Researcher: The target is an anti-sigma factor antagonist from Nocardia: MSAIAVLQRQTDAANPDGVGPSPAHVRDQRRHYTVVRVEGELDAAVAAMFGKSLDQAVGSSTRAVVLDLRRTRFLSIRSARSLAAAKTAAAEAGVDLRLVCGRAEIERVLKITGTRPLFRFYATMQSALEG

The starting minibinder is: MSARLRRLSSRTEILRIERLPDGRARVHYRIRNVYEFIDAGGRPTPVRLITYPLISQTMTPAELRRFRRAVAAR

Computed backbone of the complex, before any changes:
């Protein structure tokens, strides 16, 4: 069960808009990695759900999750700590949680919270996908 | 009511089809999902989560034809 399938259960449909295999076909799928992009402001109010979403993406991926914060306008201290916790949990599950971030304000919060050193630097989305 | 995600859209894109020696195909595709965060009071927030699972799946020729038709109909 992928993180996407878990999120789809929250909306009462396995694949409502997309065309894809039925739920019965999911059992023979290989989900290698998932890109998660966040747009807007990751404030304290959404930090718990943000962390849960990362954990769900990790749980459904066999290799990597790439978190793309290039369009994230704000990152709260609480959300940065959720990200750090998700990185630790991903490593325990054998999944590489990777980070792409291009804004100085976001980078500063990651550094202040001790989260930045947990992640390798990737200059581009393509390099993060390649590992 | 607990905070949750609500899916706004989902789209499937076929990226690559590999032909296998036995006549089946390994199909690589991506699903783009757009979600919004819903707070504990049931109100949407301005935060969006976009996910792109990259999936590979082996399909018979008949399954592949059905899958391609379904993707094209969108």

Modeller: All structures and binding outcomes here are computed predictions, not assay measurements.

Researcher: Binder Arg6, in the first strand, has no steady target contact. How's binding affected by R6I?

Modeller: Very negatively, by prediction. The mutant has no reliable bound pose, which the contacts don't explain. The starting design remains the parent.

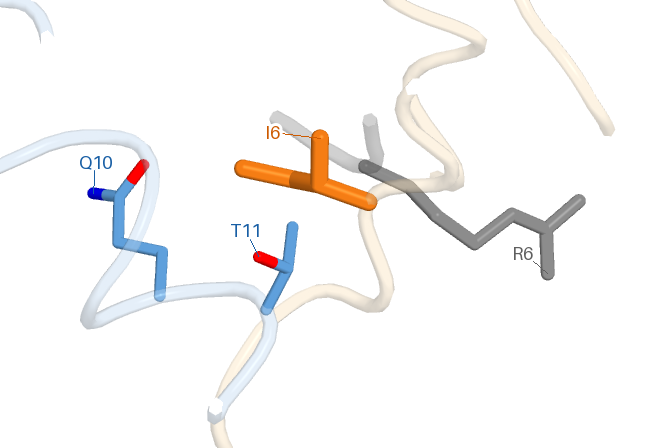
R6I overlaid on the parent's pose near target Gln10 and Thr11, with the old side chain gray, the new orange and target residues blue. Here and below, any dashes link polar atoms that lie close in one sampled model; a bond that most other predictions lack is treated as absent in the text.

Researcher: Binder Arg11, on that strand, also lacks a steady partner. If I introduce R11W, does binding go down?

Modeller: Yes, predicted binding drops sharply. Again no convincing complex emerges, with no lost arginine contact to account for it.

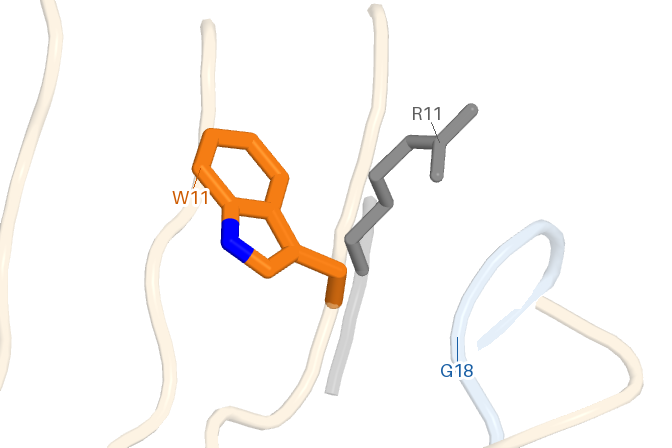
R11W overlaid on the parent's pose near target Gly18.

Researcher: Glu63, in the binder's helix, makes no lasting contact. Should I expect E63K to leave binding intact, or change it?

Modeller: Expect it to stay intact. Lysine finds no partner either. The pose shifts and binder Gln57 loses its hydrogen bond to target Gln29, apparently at little cost. The parent stays.

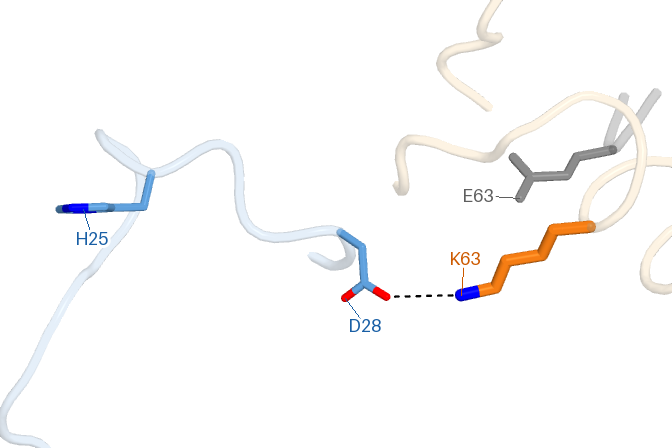
E63K with target His25 and Asp28.

Researcher: In the binder's third strand, Thr51 grazes target Thr34, Val35 and Val36, while Ser56 hydrogen-bonds to target His32 and pairs backbones with Arg30. Is T51M with S56W an upgrade?

Modeller: No, more of a predicted sidegrade, so neither is kept. Met51 meets target Ser53, and Trp56 lies against target Asp28 and Arg30, retaining the backbone bond. Binder Leu54 loses its backbone bond to target His32, so gains and losses may cancel.

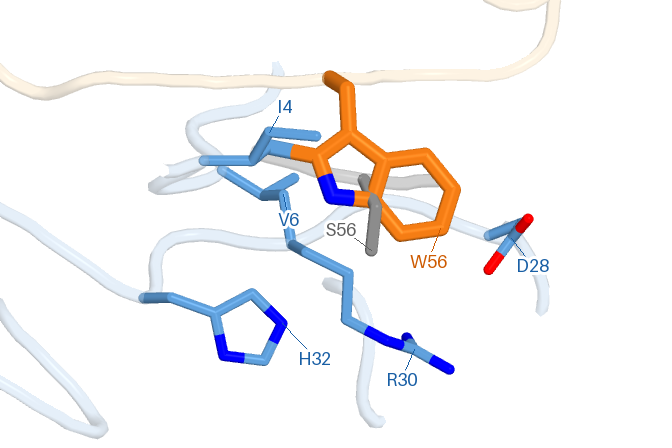
S56W with target Asp28, Arg30 and His32.

Researcher: Arg32, in the binder's second strand, sits near the similarly charged target Arg37. Is the effect of R32V on affinity positive, negative, or null?

Modeller: Null, as computed, and the parent stands. Valine removes the charge but makes no steady contact, suggesting this repulsion costs little.

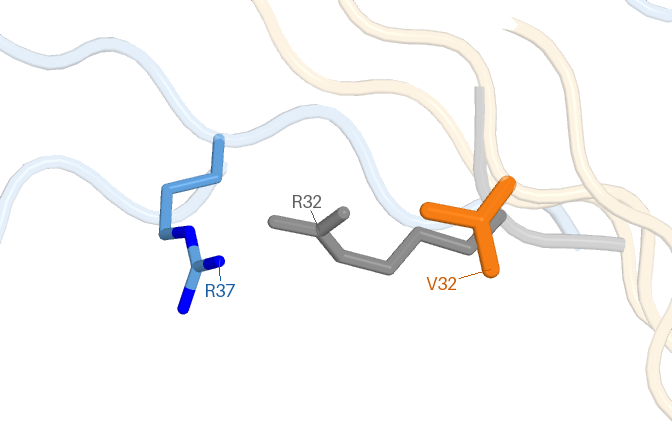
R32V with target Arg37.

Researcher: Binder Arg7, in the first strand, rests against target Thr11. How's binding affected by R7P?

Modeller: It isn't, really, in the prediction. Proline loses that contact, which therefore seems dispensable. The parent is unchanged.

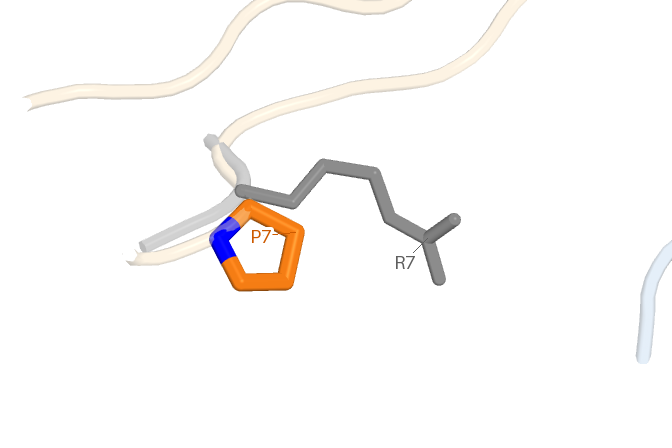
R7P, with the parent overlaid on the mutant's pose and no target residue close enough to draw.

Researcher: So if I introduce R7L instead, replacing the same arginine beside target Thr11, does binding go down?

Modeller: No, modelled binding holds steady. In a shifted pose, Leu7 touches target Val19 and binder Ile50 settles against target Arg37. This position appears tolerant, and the parent keeps arginine.

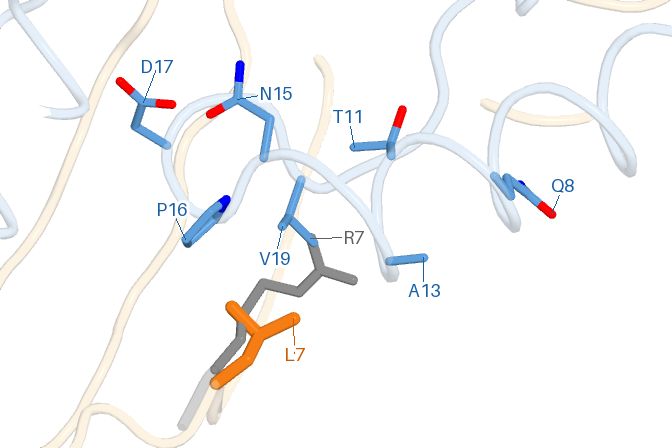
R7L with target residues including Thr11 and Val19.

Researcher: Binder Tyr52, in the third strand, lies against target Val35 and pairs with its backbone. Binder Ser56 bonds to target Arg30 and His32. Should I expect Y52E with S56E to leave binding intact, or change it?

Modeller: Expect a large change for the better, making this the parent. Both positions keep their backbone bonds, and Glu52 forms a salt bridge with target Arg37, which binder Ile50 now leans on. Binder positions 54 and 56 lose their bonds to target His32. Acids plausibly suit this arginine-rich stretch, but this mutant can't divide the credit.

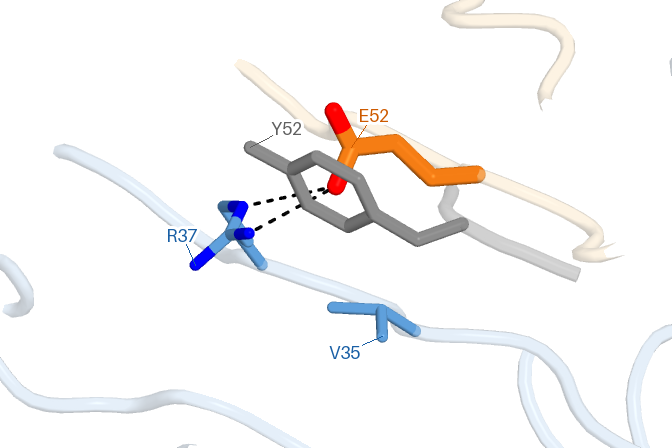
Y52E with target Val35 and Arg37.

Researcher: Binder Glu56 now has just its backbone bond to target Arg30. Is E56A an upgrade?

Modeller: No, a predicted downgrade, so glutamate stays. Alanine keeps that bond, and binder Pro53 gains contact with target Thr34. I infer that the negative charge helps near target Arg30 even without a steady salt bridge.

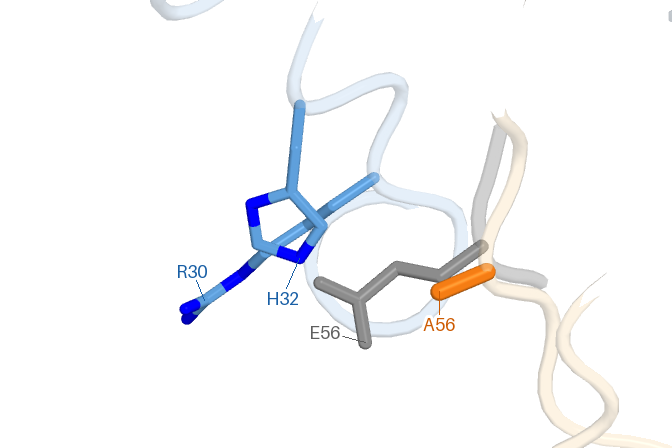
E56A with target Arg30 and His32.

Researcher: The binder's third-strand Pro53 only brushes target Tyr33 and Thr34, and its helical Arg66 has no steady partner. Is the effect of P53I with R66K positive, negative, or null?

Modeller: Negative for computed affinity, so both are dropped. Ile53 is just as loosely engaged, while Lys66 reaches target Ile4. Binder Arg7 gains a hydrogen bond to the backbone of target Gln10, but binder Tyr29 loses one to target Gln29. That loss may matter, though neither replacement can be singled out.

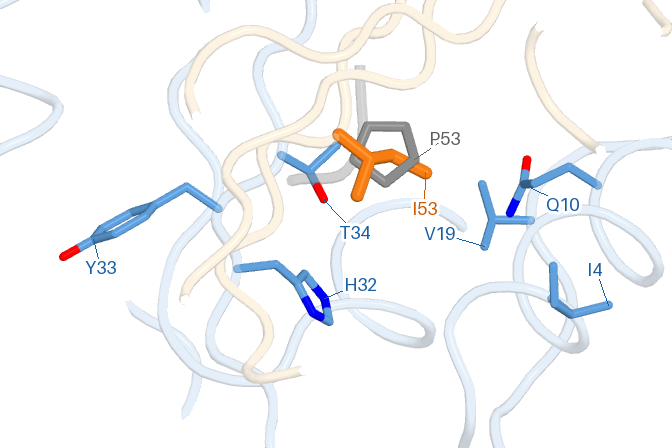
P53I with target residues including Tyr33 and Thr34.

Researcher: Along that strand, binder Arg48 pairs backbones with target Glu39. Binder Gln57 rests on target Gln29, hydrogen-bonding to it and to the backbone of target Ala13. How's binding affected by R48Q with Q57A?

Modeller: Negatively, as modelled, and the parent stays. Gln48 keeps the pairing, while Ala57 still touches target Gln29 but loses both hydrogen bonds. Binder Leu54 and Glu56 gain bonds to target His32, apparently without compensating. The missing amide at 57 could be responsible, but so could the lost arginine.

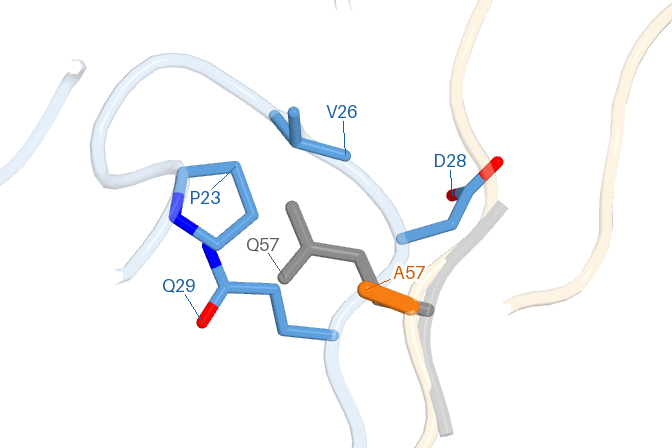
Q57A with target Pro23, Val26, Asp28 and Gln29, the parent overlaid on the mutant's pose.

Researcher: Arg74, at the binder's tail, has no stable contact. If I introduce R74Q, does binding go down?

Modeller: No, predicted binding goes up, and this becomes the parent. Gln74 lies against target Pro21. As the pose shifts, binder Ser10 meets target Val19, and binder Thr12 touches target Pro21 and hydrogen-bonds to its backbone. A shorter, neutral side chain may let this target loop settle closer.

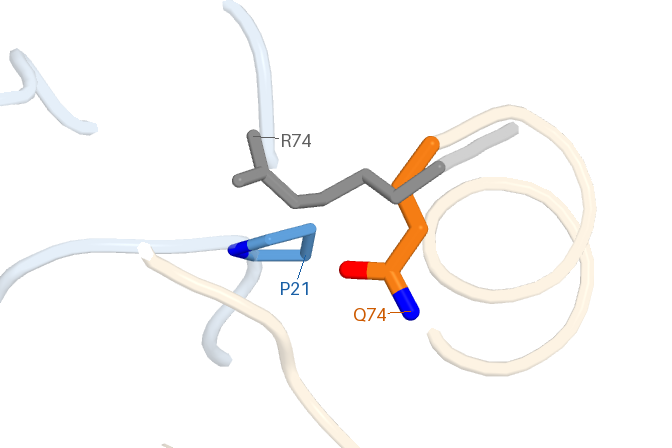
R74Q with target Pro21, the parent overlaid on the mutant's pose.

Researcher: With binder Ser10 on target Val19, and binder Glu56 paired with target Arg30, should I expect S10R with E56S to leave binding intact, or change it?

Modeller: Expect a change for the worse, so neither carries forward. Arg10 only skims target Leu7, Gln8 and Thr11, while Ser56 keeps the backbone bond. Binder Thr12 releases target Pro21, and binder Arg24 loses a salt bridge to target Asp28. Both bulk beside the loop and the missing acid could contribute.

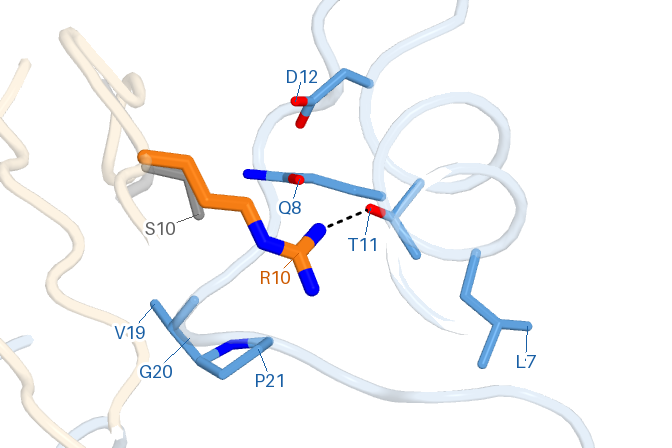
S10R with target residues including Leu7, Gln8, Thr11 and Val19.

Researcher: Binder Thr45, in the loop before the third strand, has no steady contact. Is T45L an upgrade?

Modeller: Yes, a predicted upgrade, and the new parent. Leu45 merely grazes target Val46, but binder Pro46 gains a backbone bond with target Glu41, and binder Val47 meets target Gly40. Binder Gln57 loses a hydrogen bond to target His25. The benefit may be indirect, through longer strand pairing.

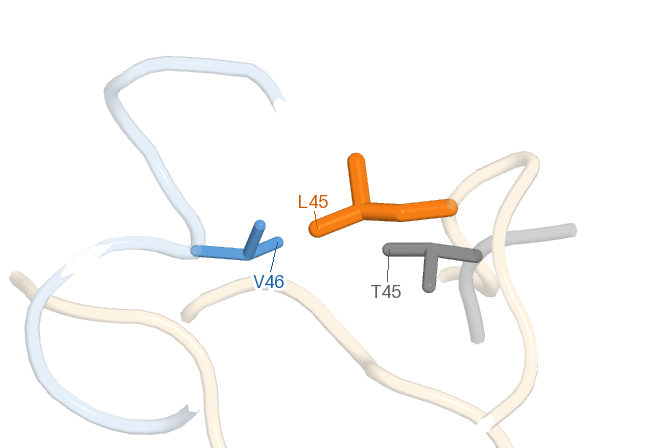
T45L with target Val46.

Researcher: Binder Leu54, in the third strand, rests against target Tyr33 and bonds to its backbone. Is the effect of L54F on affinity positive, negative, or null?

Modeller: Null, by prediction, so leucine stays. Phenylalanine keeps those interactions, reaches target Val35 and adds a backbone bond to target His32, which binder Glu56 also hydrogen-bonds. Leucine may already supply enough hydrophobic surface.

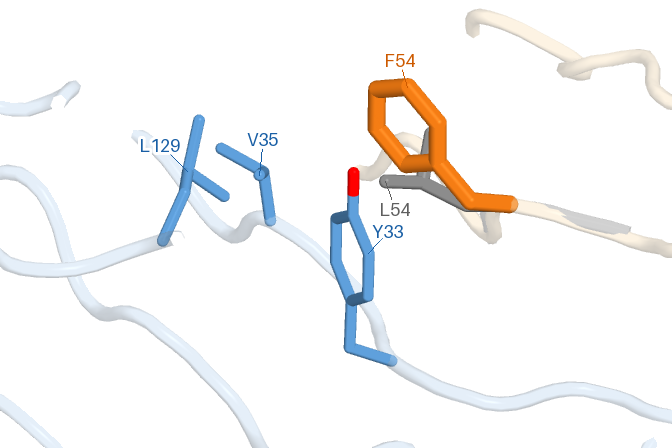
L54F with target Tyr33, Val35 and Leu129.

Researcher: Binder Glu52 pairs backbones with target Val35 and bridges to Arg37, while binder Leu54 holds target Tyr33. How's binding affected by E52D with L54P?

Modeller: Very negatively, as computed, and neither is kept. Asp52 retains the salt bridge, but both positions lose their backbone bonds, as does binder Thr58 with target Asp28. Pro54 hardly reaches target Tyr33 and Val35. Proline lacks a backbone NH and probably disrupts the pairing, although the shorter acid may contribute.

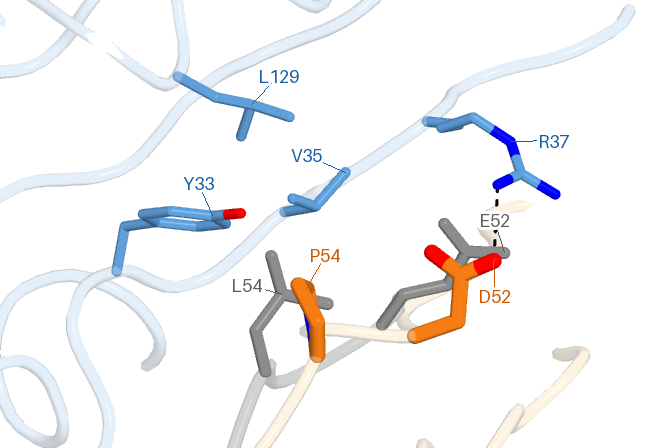
L54P and E52D with target Tyr33, Val35, Arg37 and Leu129.

Researcher: Which design ranks best overall?

Modeller: The one carrying T45L, Y52E, S56E and R74Q, predicted to bind far better than the start: MSARLRRLSSRTEILRIERLPDGRARVHYRIRNVYEFIDAGGRPLPVRLITEPLIEQTMTPAELRRFRRAVAAQ

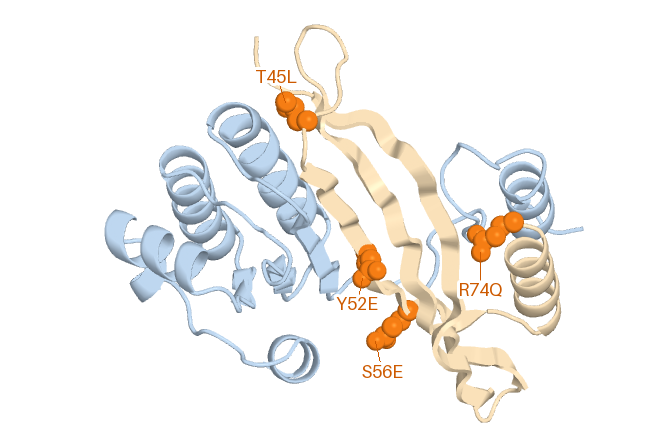
The final complex, with the target pale blue, the binder pale orange and side chains that differ from the start as orange spheres.

Researcher: What does this target want from a binder?

Modeller: The predictions favor backbone pairing from binder Pro46 to Thr58, running along the target from Glu41 back to Asp28. On that strand they favor glutamates at 52 and 56, near target Arg37 and Arg30, and leucine or phenylalanine at 54 against target Tyr33. A hydrogen-bonding glutamine at 57 probably suits target Gln29.

Beside the strand, binder Phe37 covers the target's hydrophobic Val46, Met49 and Phe50, though no mutant tests it, and leucine is favored at binder position 45. Small or neutral side chains at binder positions 10, 12 and 74 appear to suit the target's loop from Val19 to Pro21.

The predictions argue against R6I and R11W, for reasons the contacts leave open. They also suggest avoiding bulk at binder position 10, loss of the acid at 56, and proline where the backbone must donate a hydrogen bond.